# Side-chain preferences of a minibinder for a Tulasnellaceae DRBM domain-containing protein

The target is a DRBM domain-containing protein from Tulasnellaceae.

Target sequence: MVGSPIRYFMHIHNMSQQGMLVMLEATFPQGPRHQEVWTSSISITSSFNGLGVGIHTASATSKQAARDAASLRALLALGIDVNALPN

Starting minibinder: GYPTISARFKSDDGREIEVSLYLKPFPPEPSDPFERELRELLKEFGRLMPRWAQAQAEGDGPSAESTLREIDAAYERIAATLEEYRREQRQ

The two are predicted to dock like this:
Amino acid sequence: MVGSPIRYFMHIHNMSQQGMLVMLEATFPQGPRHQEVWTSSISITSSFNGLGVGIHTASATSKQAARDAASLRALLALGIDVNALPN
Amino acid sequence: GYPTISARFKSDDGREIEVSLYLKPFPPEPSDPFERELRELLKEFGRLMPRWAQAQAEGDGPSAESTLREIDAAYERIAATLEEYRREQRQ
Repeated sequence: MVGSPIRYFMHIHNMSQQGMLVMLEATFPQGPRHQEVWTSSISITSSFNGLGVGIHTASATSKQAARDAASLRALLALGIDVNALPN
Repeated sequence: GYPTISARFKSDDGREIEVSLYLKPFPPEPSDPFERELRELLKEFGRLMPRWAQAQAEGDGPSAESTLREIDAAYERIAATLEEYRREQRQ
């Protein structure tokens, strides 16, 4: 099977587990339940290379999609080649 | 290990919000008082983040700036609490 969508949150979480960064994650719904939009915030206070510090946000129609989108923005800010990440 | 501290609370409309702090390689098993304090700080953070996002979406610069200052203050309190925990673990 051609691979699953890249799980960007898994990758940045793994980087945190390896001690490469310290992060705080918040993901929450907004709007009426039948039209809710999920917003995720990945906040990085420190990183191995000094890049990517700050708040990275994204919104999507599902919780996991929002989390992965915010993580993608964070990974790009960290200077990670996201096209090289495994599925 | 004790790599993640999370707080859960319900929004005004009953939906759950979770905020997580990922601290590897922070030492595992903090004392209960530190964990409880961090969880309360994370709940405060969880109330502030949706407010900040709403102000951003509405283009309400003063509200967004004010809320961001509260978020920064909560972040600094979290950092200070974690540094105190790390200091106590080294002793």

All structures and shifts in binding described here are computational predictions, not experimental observations.

## The binder's pairing strand and neighbouring helices

The first round applies Leu21Met + Tyr22Phe + Ala53Leu to the starting binder. Leu21 rests on target Leu24, Ala53 on target Phe28, and Tyr22 against target Phe9, His13, Met23 and Glu25. The result is a steep decline in predicted binding. No reliable bound arrangement emerges, so the cause cannot be traced. The starting binder remains the template, meaning the best design so far, on which each round builds.

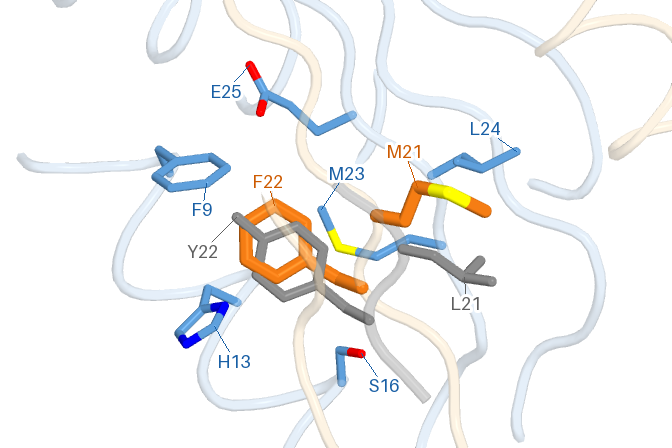
Tyr22Phe and Leu21Met near target Phe9, His13, Met23 and Leu24, with old side chains gray, new ones orange and target residues blue. In every panel, a dashed line is a polar contact in that particular model; the text counts only contacts that most of the models share.

Pro50Arg + Ala53Val alters two residues of the binder's first helix, both lying against target Phe28. The variant is predicted to associate more readily and becomes the template. Both positions retain Phe28, Val53 also reaches target Thr39, and binder Met49 meets target Ile55, although binder Val19 leaves target Ala26. Valine may fill the space better, and removing proline may regularize the helix.

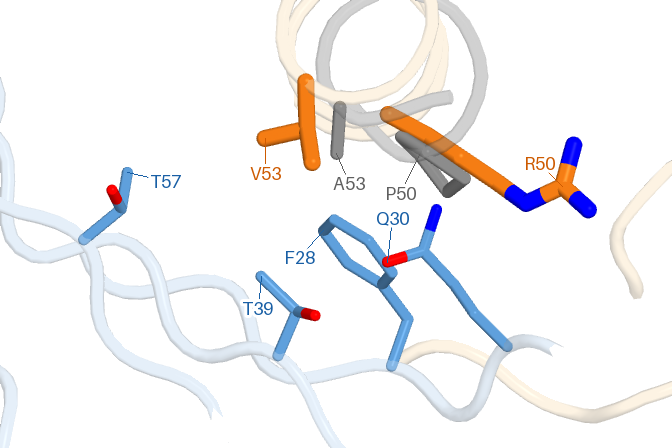
Ala53Val and Pro50Arg beside target Phe28, Gln30, Thr39 and Thr57.

In Ser20Lys + Pro25Gly + Tyr75Gln, the outgoing serine pairs with the backbone of target Glu25, the proline has no lasting contact, and the tyrosine covers target Leu24 and Thr45. Carrying these changes, the binder is greatly improved in modelled binding, and all three are kept. Lys20 preserves the pairing, Gly25 stays clear of the target, and Gln75 lies on target Thr45 while hydrogen-bonding to target Ser43. Binder Val19 and Met49 settle onto target Ala26, and binder Tyr22 bonds to target Glu25. The surfaces appear to seat more closely, though no single change can take the credit.

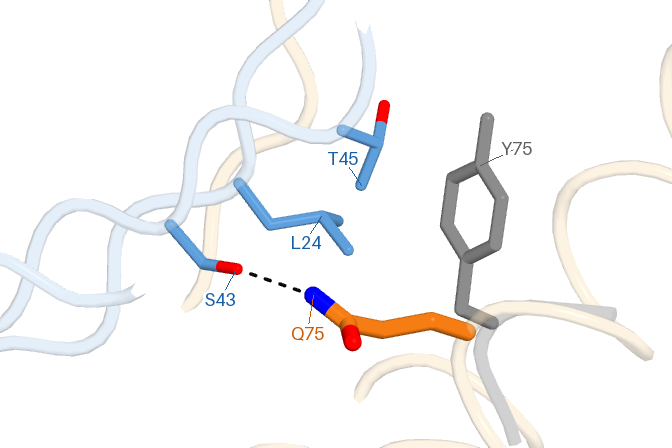
Tyr75Gln with target Leu24, Ser43 and Thr45.

Tyr2Thr + Lys20Tyr + Leu42Tyr replaces residues that respectively touch target Gln17, pair with target Glu25 and graze target Leu24. Computed binding falls sharply, and the template stands. The complex cannot be placed with confidence, so crowding by the new rings is only a conjecture.

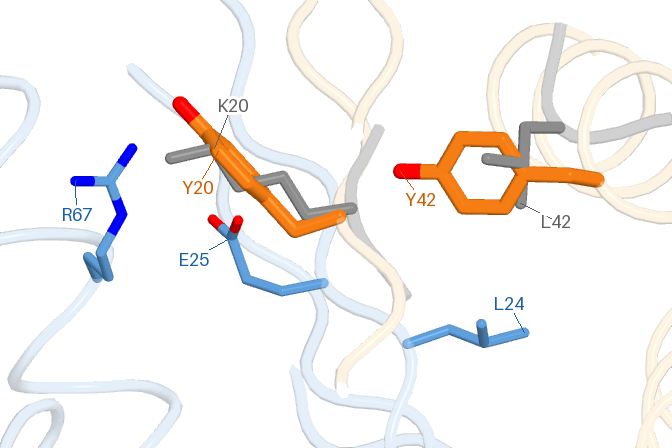
Lys20Tyr and Leu42Tyr near target Leu24, Glu25 and Arg67.

Ile17Val + Glu18Gln + Tyr22Glu lies wholly within the pairing strand. Ile17 touches target Phe28, Glu18 forms salt bridges with target Lys63 and Arg67, and Tyr22 spans target Phe9, His13, Met23 and Glu25. The variant is expected to associate far less readily and is discarded. Val17 keeps its contact, but Gln18 trades the salt bridges for a hydrogen bond to Lys63. Glu22 bonds to His13 while losing Phe9 and Glu25. A carboxylate plausibly suits this partly aromatic, partly acidic patch poorly.

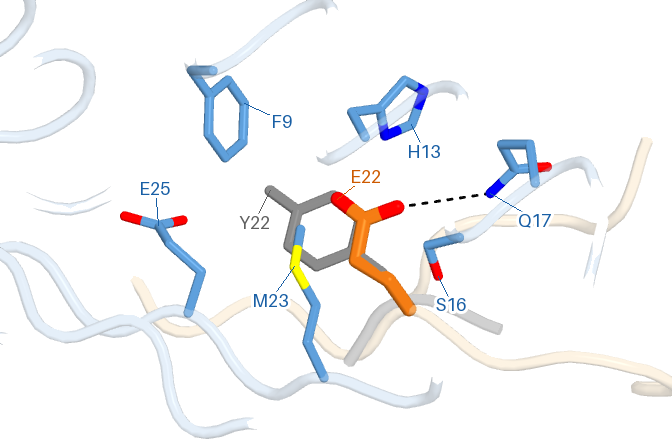
Tyr22Glu among target Phe9, His13, Ser16, Met23 and Glu25.

Glu16Asp + Val19Ile + Leu21Ile changes a glutamate that skims target Thr27 to Pro29, along with residues resting on target Ala26 and Leu24. The binder is impaired in predicted binding, so the template is retained. Both isoleucines keep their predecessors' partners, and Asp16 still brushes Pro29. The contacts offer no clear explanation, although side-chain shape may matter as well as hydrophobicity.

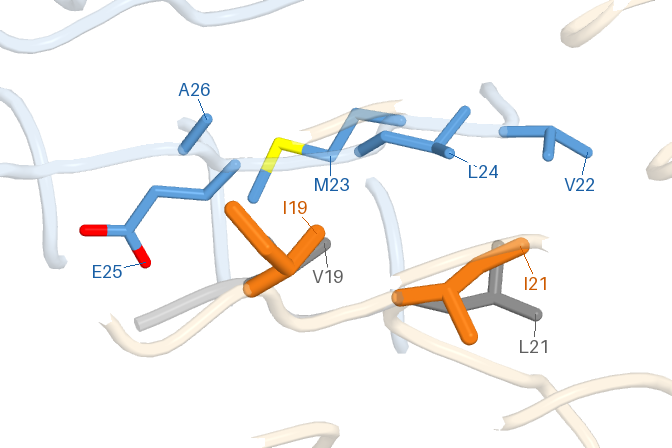
Leu21Ile and Val19Ile along target Val22 to Ala26.

Glu18Asp + Gly46Met shortens the binder residue that bridges to target Lys63 and Arg67 and pairs with target Thr27, and enlarges a glycine just within reach of target Ala26. What follows is a large drop in modelled binding, and neither change is kept. Asp18 loses its salt bridges and backbone pairing, Met46 finds no steady partner, and binder Tyr22 slips off target Phe9. Either the shorter acid or the added bulk could disturb how the strand sits.

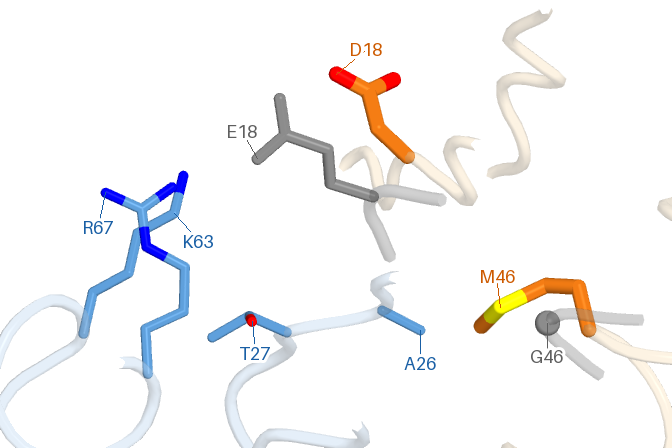
Glu18Asp and Gly46Met with target Ala26, Thr27, Lys63 and Arg67.

Gly14Gln + Ile17Met + Val19Ser affects a glycine at the fringe of target Arg33 and the side chains against target Phe28 and Ala26. The variant is predicted to associate much less readily and is set aside. It has no dependable pose, but serine would be expected to offer less nonpolar surface and weaker strand preference than valine.

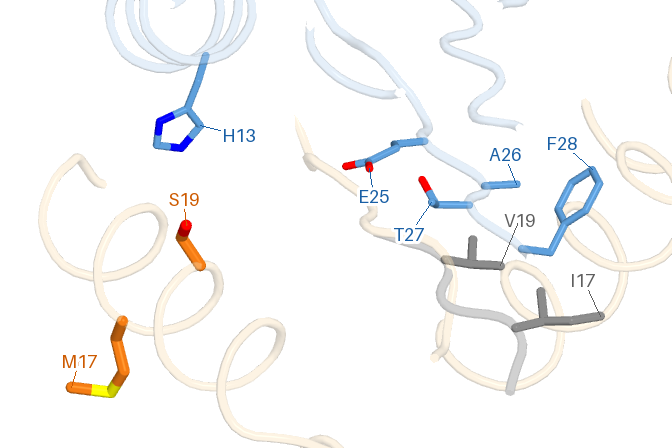
Val19Ser and Ile17Met, overlaid on the earlier design's pose, near target Glu25, Ala26, Thr27 and Phe28.

## The helical face over target Leu24, Phe28 and Ile55

In Lys20Arg + Phe45Leu, the original lysine pairs with the backbone of target Glu25 and the phenylalanine leans on target Leu24. With these changes the binder is weaker in computed binding, and the template holds. Both contacts persist, with Arg20 close to target Arg67. Charge repulsion or the smaller side chain at position 45 could be responsible, and this round cannot separate them.

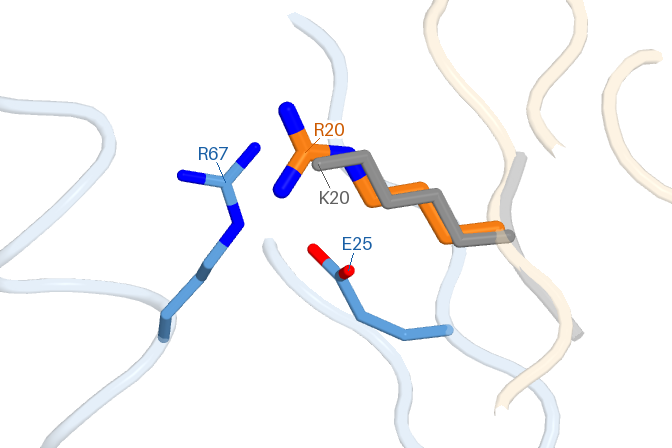
Lys20Arg beside target Glu25 and Arg67.

Met49Val + Ile71Ala + Thr81Ala trims three helical residues. Met49 touches target Ala26, Ser41 and Ile55, Ile71 only grazes that isoleucine, and Thr81 has no stable contact. Together they bring an improvement in predicted binding and enter the template. Val49 now meets target Phe28, while the alanines remain peripheral. Binder Phe45 gains target Ser43 and Ile55, and binder Trp52 gains target Thr57. Smaller side chains may let the helix settle closer, apparently outweighing the release of target Thr27 and Lys63 by binder Glu18 and of target Ala26 by binder Val19.

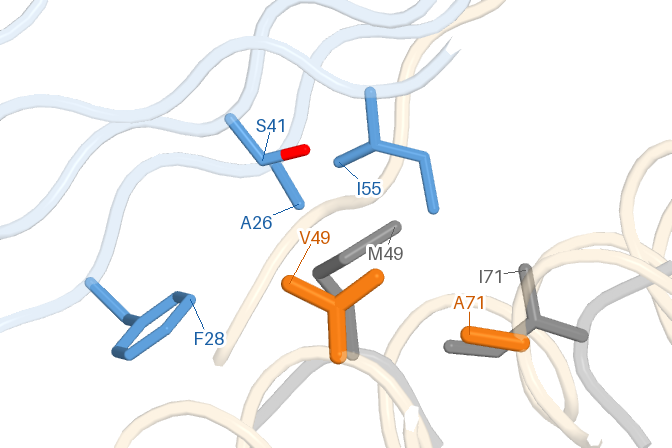
Met49Val and Ile71Ala with target Ala26, Phe28, Ser41 and Ile55.

## The surface around target Val22 to Glu25

Tyr22Gly + Asp32Pro removes the ring that lies on target Phe9, His13 and Met23 and bonds to target Glu25, and alters a loop residue with no regular partner. The variant is modelled as associating less readily and is not adopted. Gly22 retains only the backbone pairing with Met23. Loss of the ring is the likeliest cause, even though binder Glu18 and Val19 recover contacts.

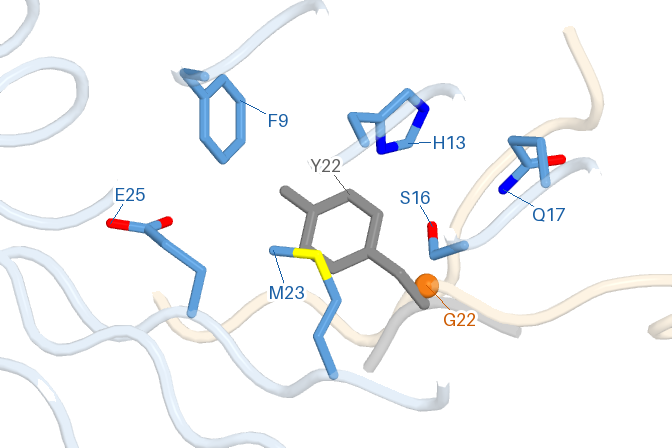
Tyr22Gly among target Phe9, His13, Met23 and Glu25.

Gln54Arg + Leu82Ile exchanges residues that scarcely reach target Gln30 and Val22, respectively. The binder is essentially unchanged in predicted binding, and the template stays. The new side chains are equally marginal, which suggests that these rim positions have some freedom.

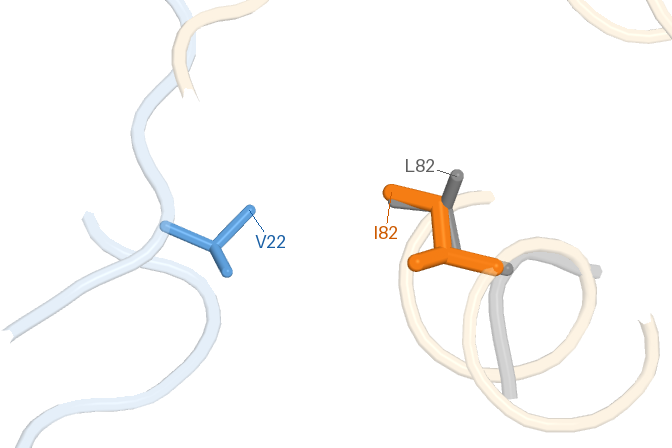
Leu82Ile near target Val22.

Leu42Met + Gln54Arg + Ala74Val starts from glancing contacts with target Leu24 and Gln30, and from an alanine with no steady partner. It yields no appreciable shift in computed binding and is not carried forward. Met42 now rests on Leu24, while the other two remain peripheral. Closer contact from position 42 seems to add little.

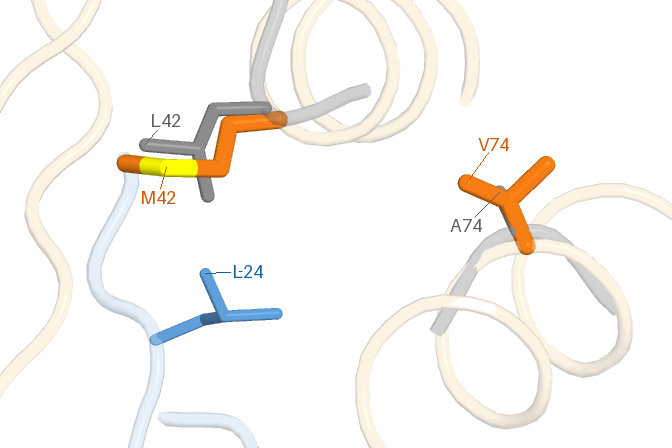
Leu42Met and Ala74Val with target Leu24.

## The flanking loops and the second helix

Arg15Asn + Leu21Lys + Lys24Ser spans the pairing strand and the loop after it. Arg15 lies against target Pro29 and Arg33, bonds to the backbone of target Gly31 and forms a salt bridge with target Glu36. Leu21 covers target Leu24, while binder Lys24 pairs with the backbone of target Ser16 and runs along target Gln17 to Gly19. The variant is expected to associate less readily and is dropped. Asn15 keeps only Pro29, Ser24 disengages, and Lys21 brings a charged side chain against the nonpolar Leu24. Any of these could contribute.

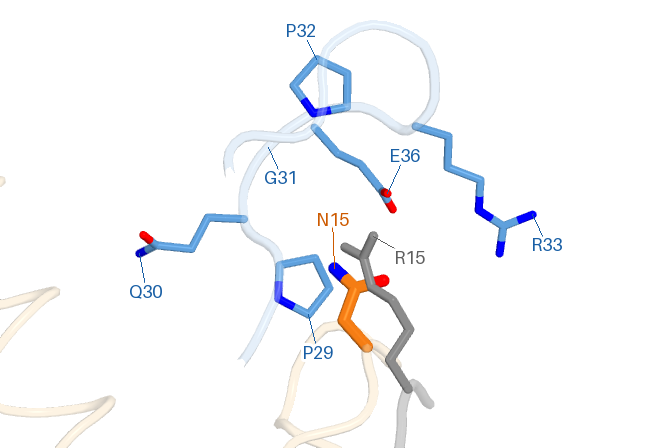
Arg15Asn beside target Pro29 to Arg33 and Glu36.

Gly14Trp + Arg15Tyr + Arg86His replaces the same arginine, together with residues that lightly brush target Arg33 and Val22. So altered, the binder is poorer in modelled binding, and the template is unchanged. Trp14 lies on Arg33, Tyr15 keeps the bond to target Gly31 but cannot form the salt bridge, and His86 has no lasting contact. Farther along, binder Leu23 and Lys24 lose target Val22, Ser16 and Gln17. Bulky rings at one end of the strand may lift the other.

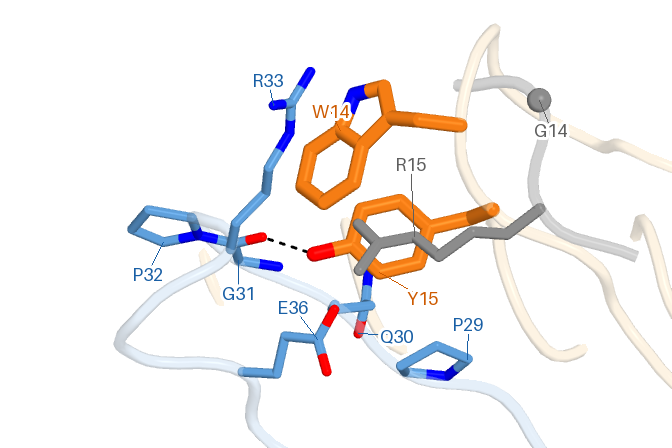
Arg15Tyr and Gly14Trp beside target Pro29 to Arg33 and Glu36.

Arg15Val + Lys20Arg + Gln75Ala again removes Arg15 from the target loop. It also replaces the lysine paired with target Glu25 and a glutamine that now bonds to the backbone of target Ile44 and touches target Thr45. Predicted binding stays about level, and the template is kept. Val15 finds target Phe28, Arg20 maintains the pairing, Ala75 hardly reaches the target, and binder Glu18 and Val19 regain contacts. The polar contacts of Arg15 and Gln75 thus appear replaceable, perhaps through compensation. The tolerance of Arg20 here also points tentatively to Phe45Leu in the earlier pair.

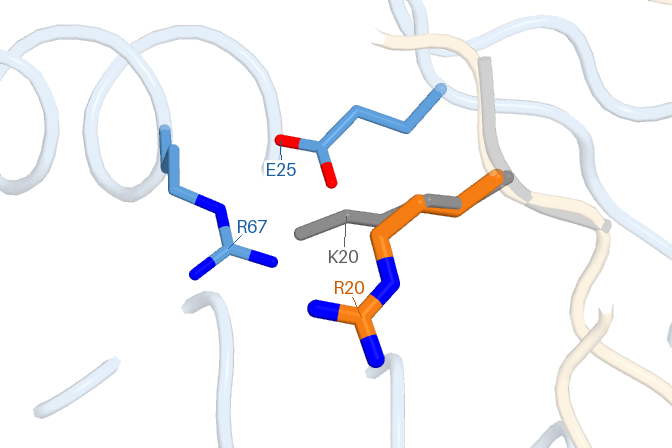
Lys20Arg with target Glu25 and Arg67.

In Leu42Ile + Val49Ile + Gln75Pro, the original residues respectively graze target Leu24, rest on target Phe28 and engage target Ile44 and Thr45. The variant is computed to associate less readily and is not retained. Ile42 and Pro75 both meet Leu24, and Ile49 adds target Ser41 and Ile55. However, the bond to Ile44 disappears, binder Phe45 loses Ile55 and binder Val53 loses target Thr39. Since alanine is tolerated at position 75, helix distortion by proline or crowding by Ile49 seems a likelier cause than the missing bond.

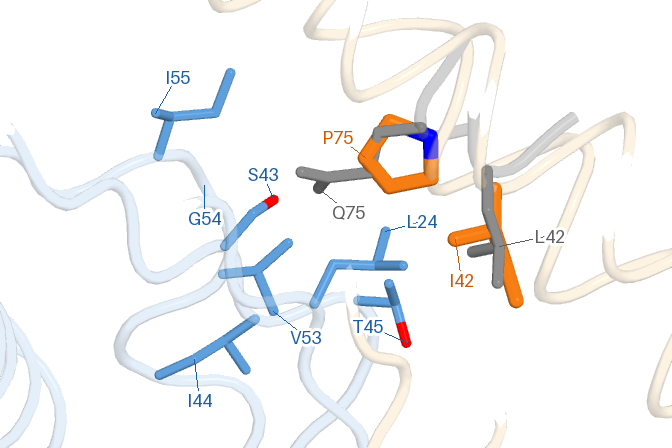
Gln75Pro and Leu42Ile near target Leu24, Ser43, Ile44, Thr45 and Ile55.

Tyr2Phe + Asp13Glu + Leu82Asn changes a tyrosine whose backbone bonds to target His13, and residues at the margins of target Arg33 and Val22. The outcome is a large decline in predicted binding, and the template stands. Phe2 and Glu13 have no steady contacts, Asn82 remains marginal, and binder Leu23 and Lys24 again lose target Val22, Ser16 and Gln17. That loop's release may underlie the decline, but its trigger is unclear.

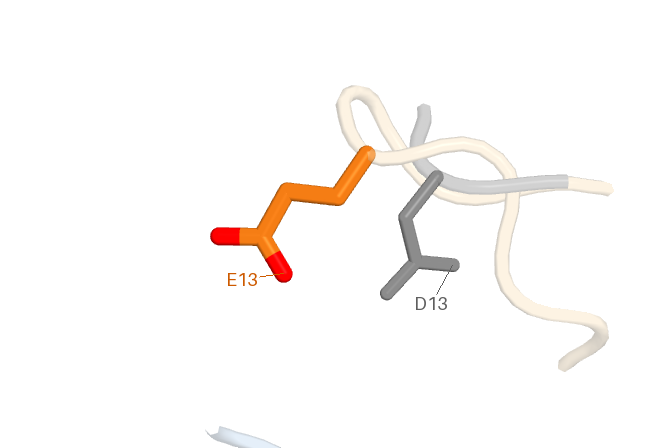
Asp13Glu, with no target residue close enough to be drawn.

## The interface as a whole

The best design carries Ser20Lys + Pro25Gly + Met49Val + Pro50Arg + Ala53Val + Ile71Ala + Tyr75Gln + Thr81Ala. It has a confidently modelled interface and is predicted to bind far better than the starting binder.

Final sequence: GYPTISARFKSDDGREIEVKLYLKGFPPEPSDPFERELRELLKEFGRLVRRWVQAQAEGDGPSAESTLREADAAQERIAAALEEYRREQRQ

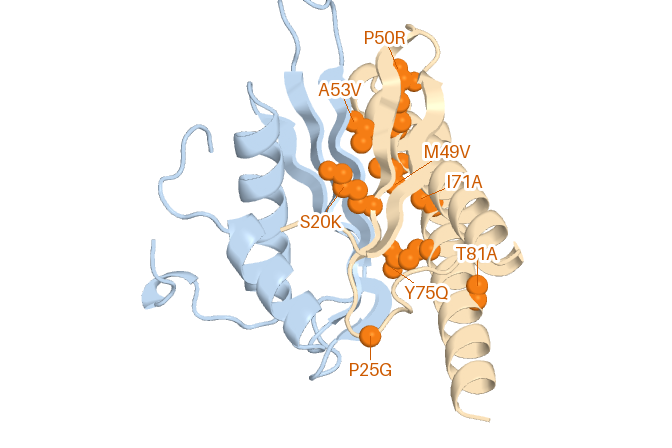
The final complex, with the target pale blue, the binder pale orange and side chains that differ from the start as orange spheres.

Because every round combines changes, preferences at individual positions remain inferences. The predictions favor a binder strand that pairs with the backbone of target Met23 and Glu25. Along it they favor isoleucine at 17 against target Phe28, valine at 19, leucine at 21 against target Leu24, and tyrosine at 22, whose ring covers target Phe9 and His13 while its hydroxyl can bond to Glu25. The following loop, with Leu23 and Lys24, is best kept seated on target Val22 and Ser16 to Gly19.

On the binder's helices, the favored arrangement places the aromatic Phe45 and Trp52 over target Ile55, compact valines at 49 and 53 with Arg50 around target Phe28, and Ile78 on target Leu24. Glutamine suits position 75 and arginine position 15, though neither appears indispensable, and position 54 seems permissive.

The predictions disfavor combinations that replace binder Tyr2, Leu21 or Tyr22, reshape the strand's other nonpolar side chains, shorten or neutralize Glu18, enlarge Gly14, or put proline at 75. Extra contacts are not expected to help when they come at the cost of unseating the strand, its adjoining loop or the first helix.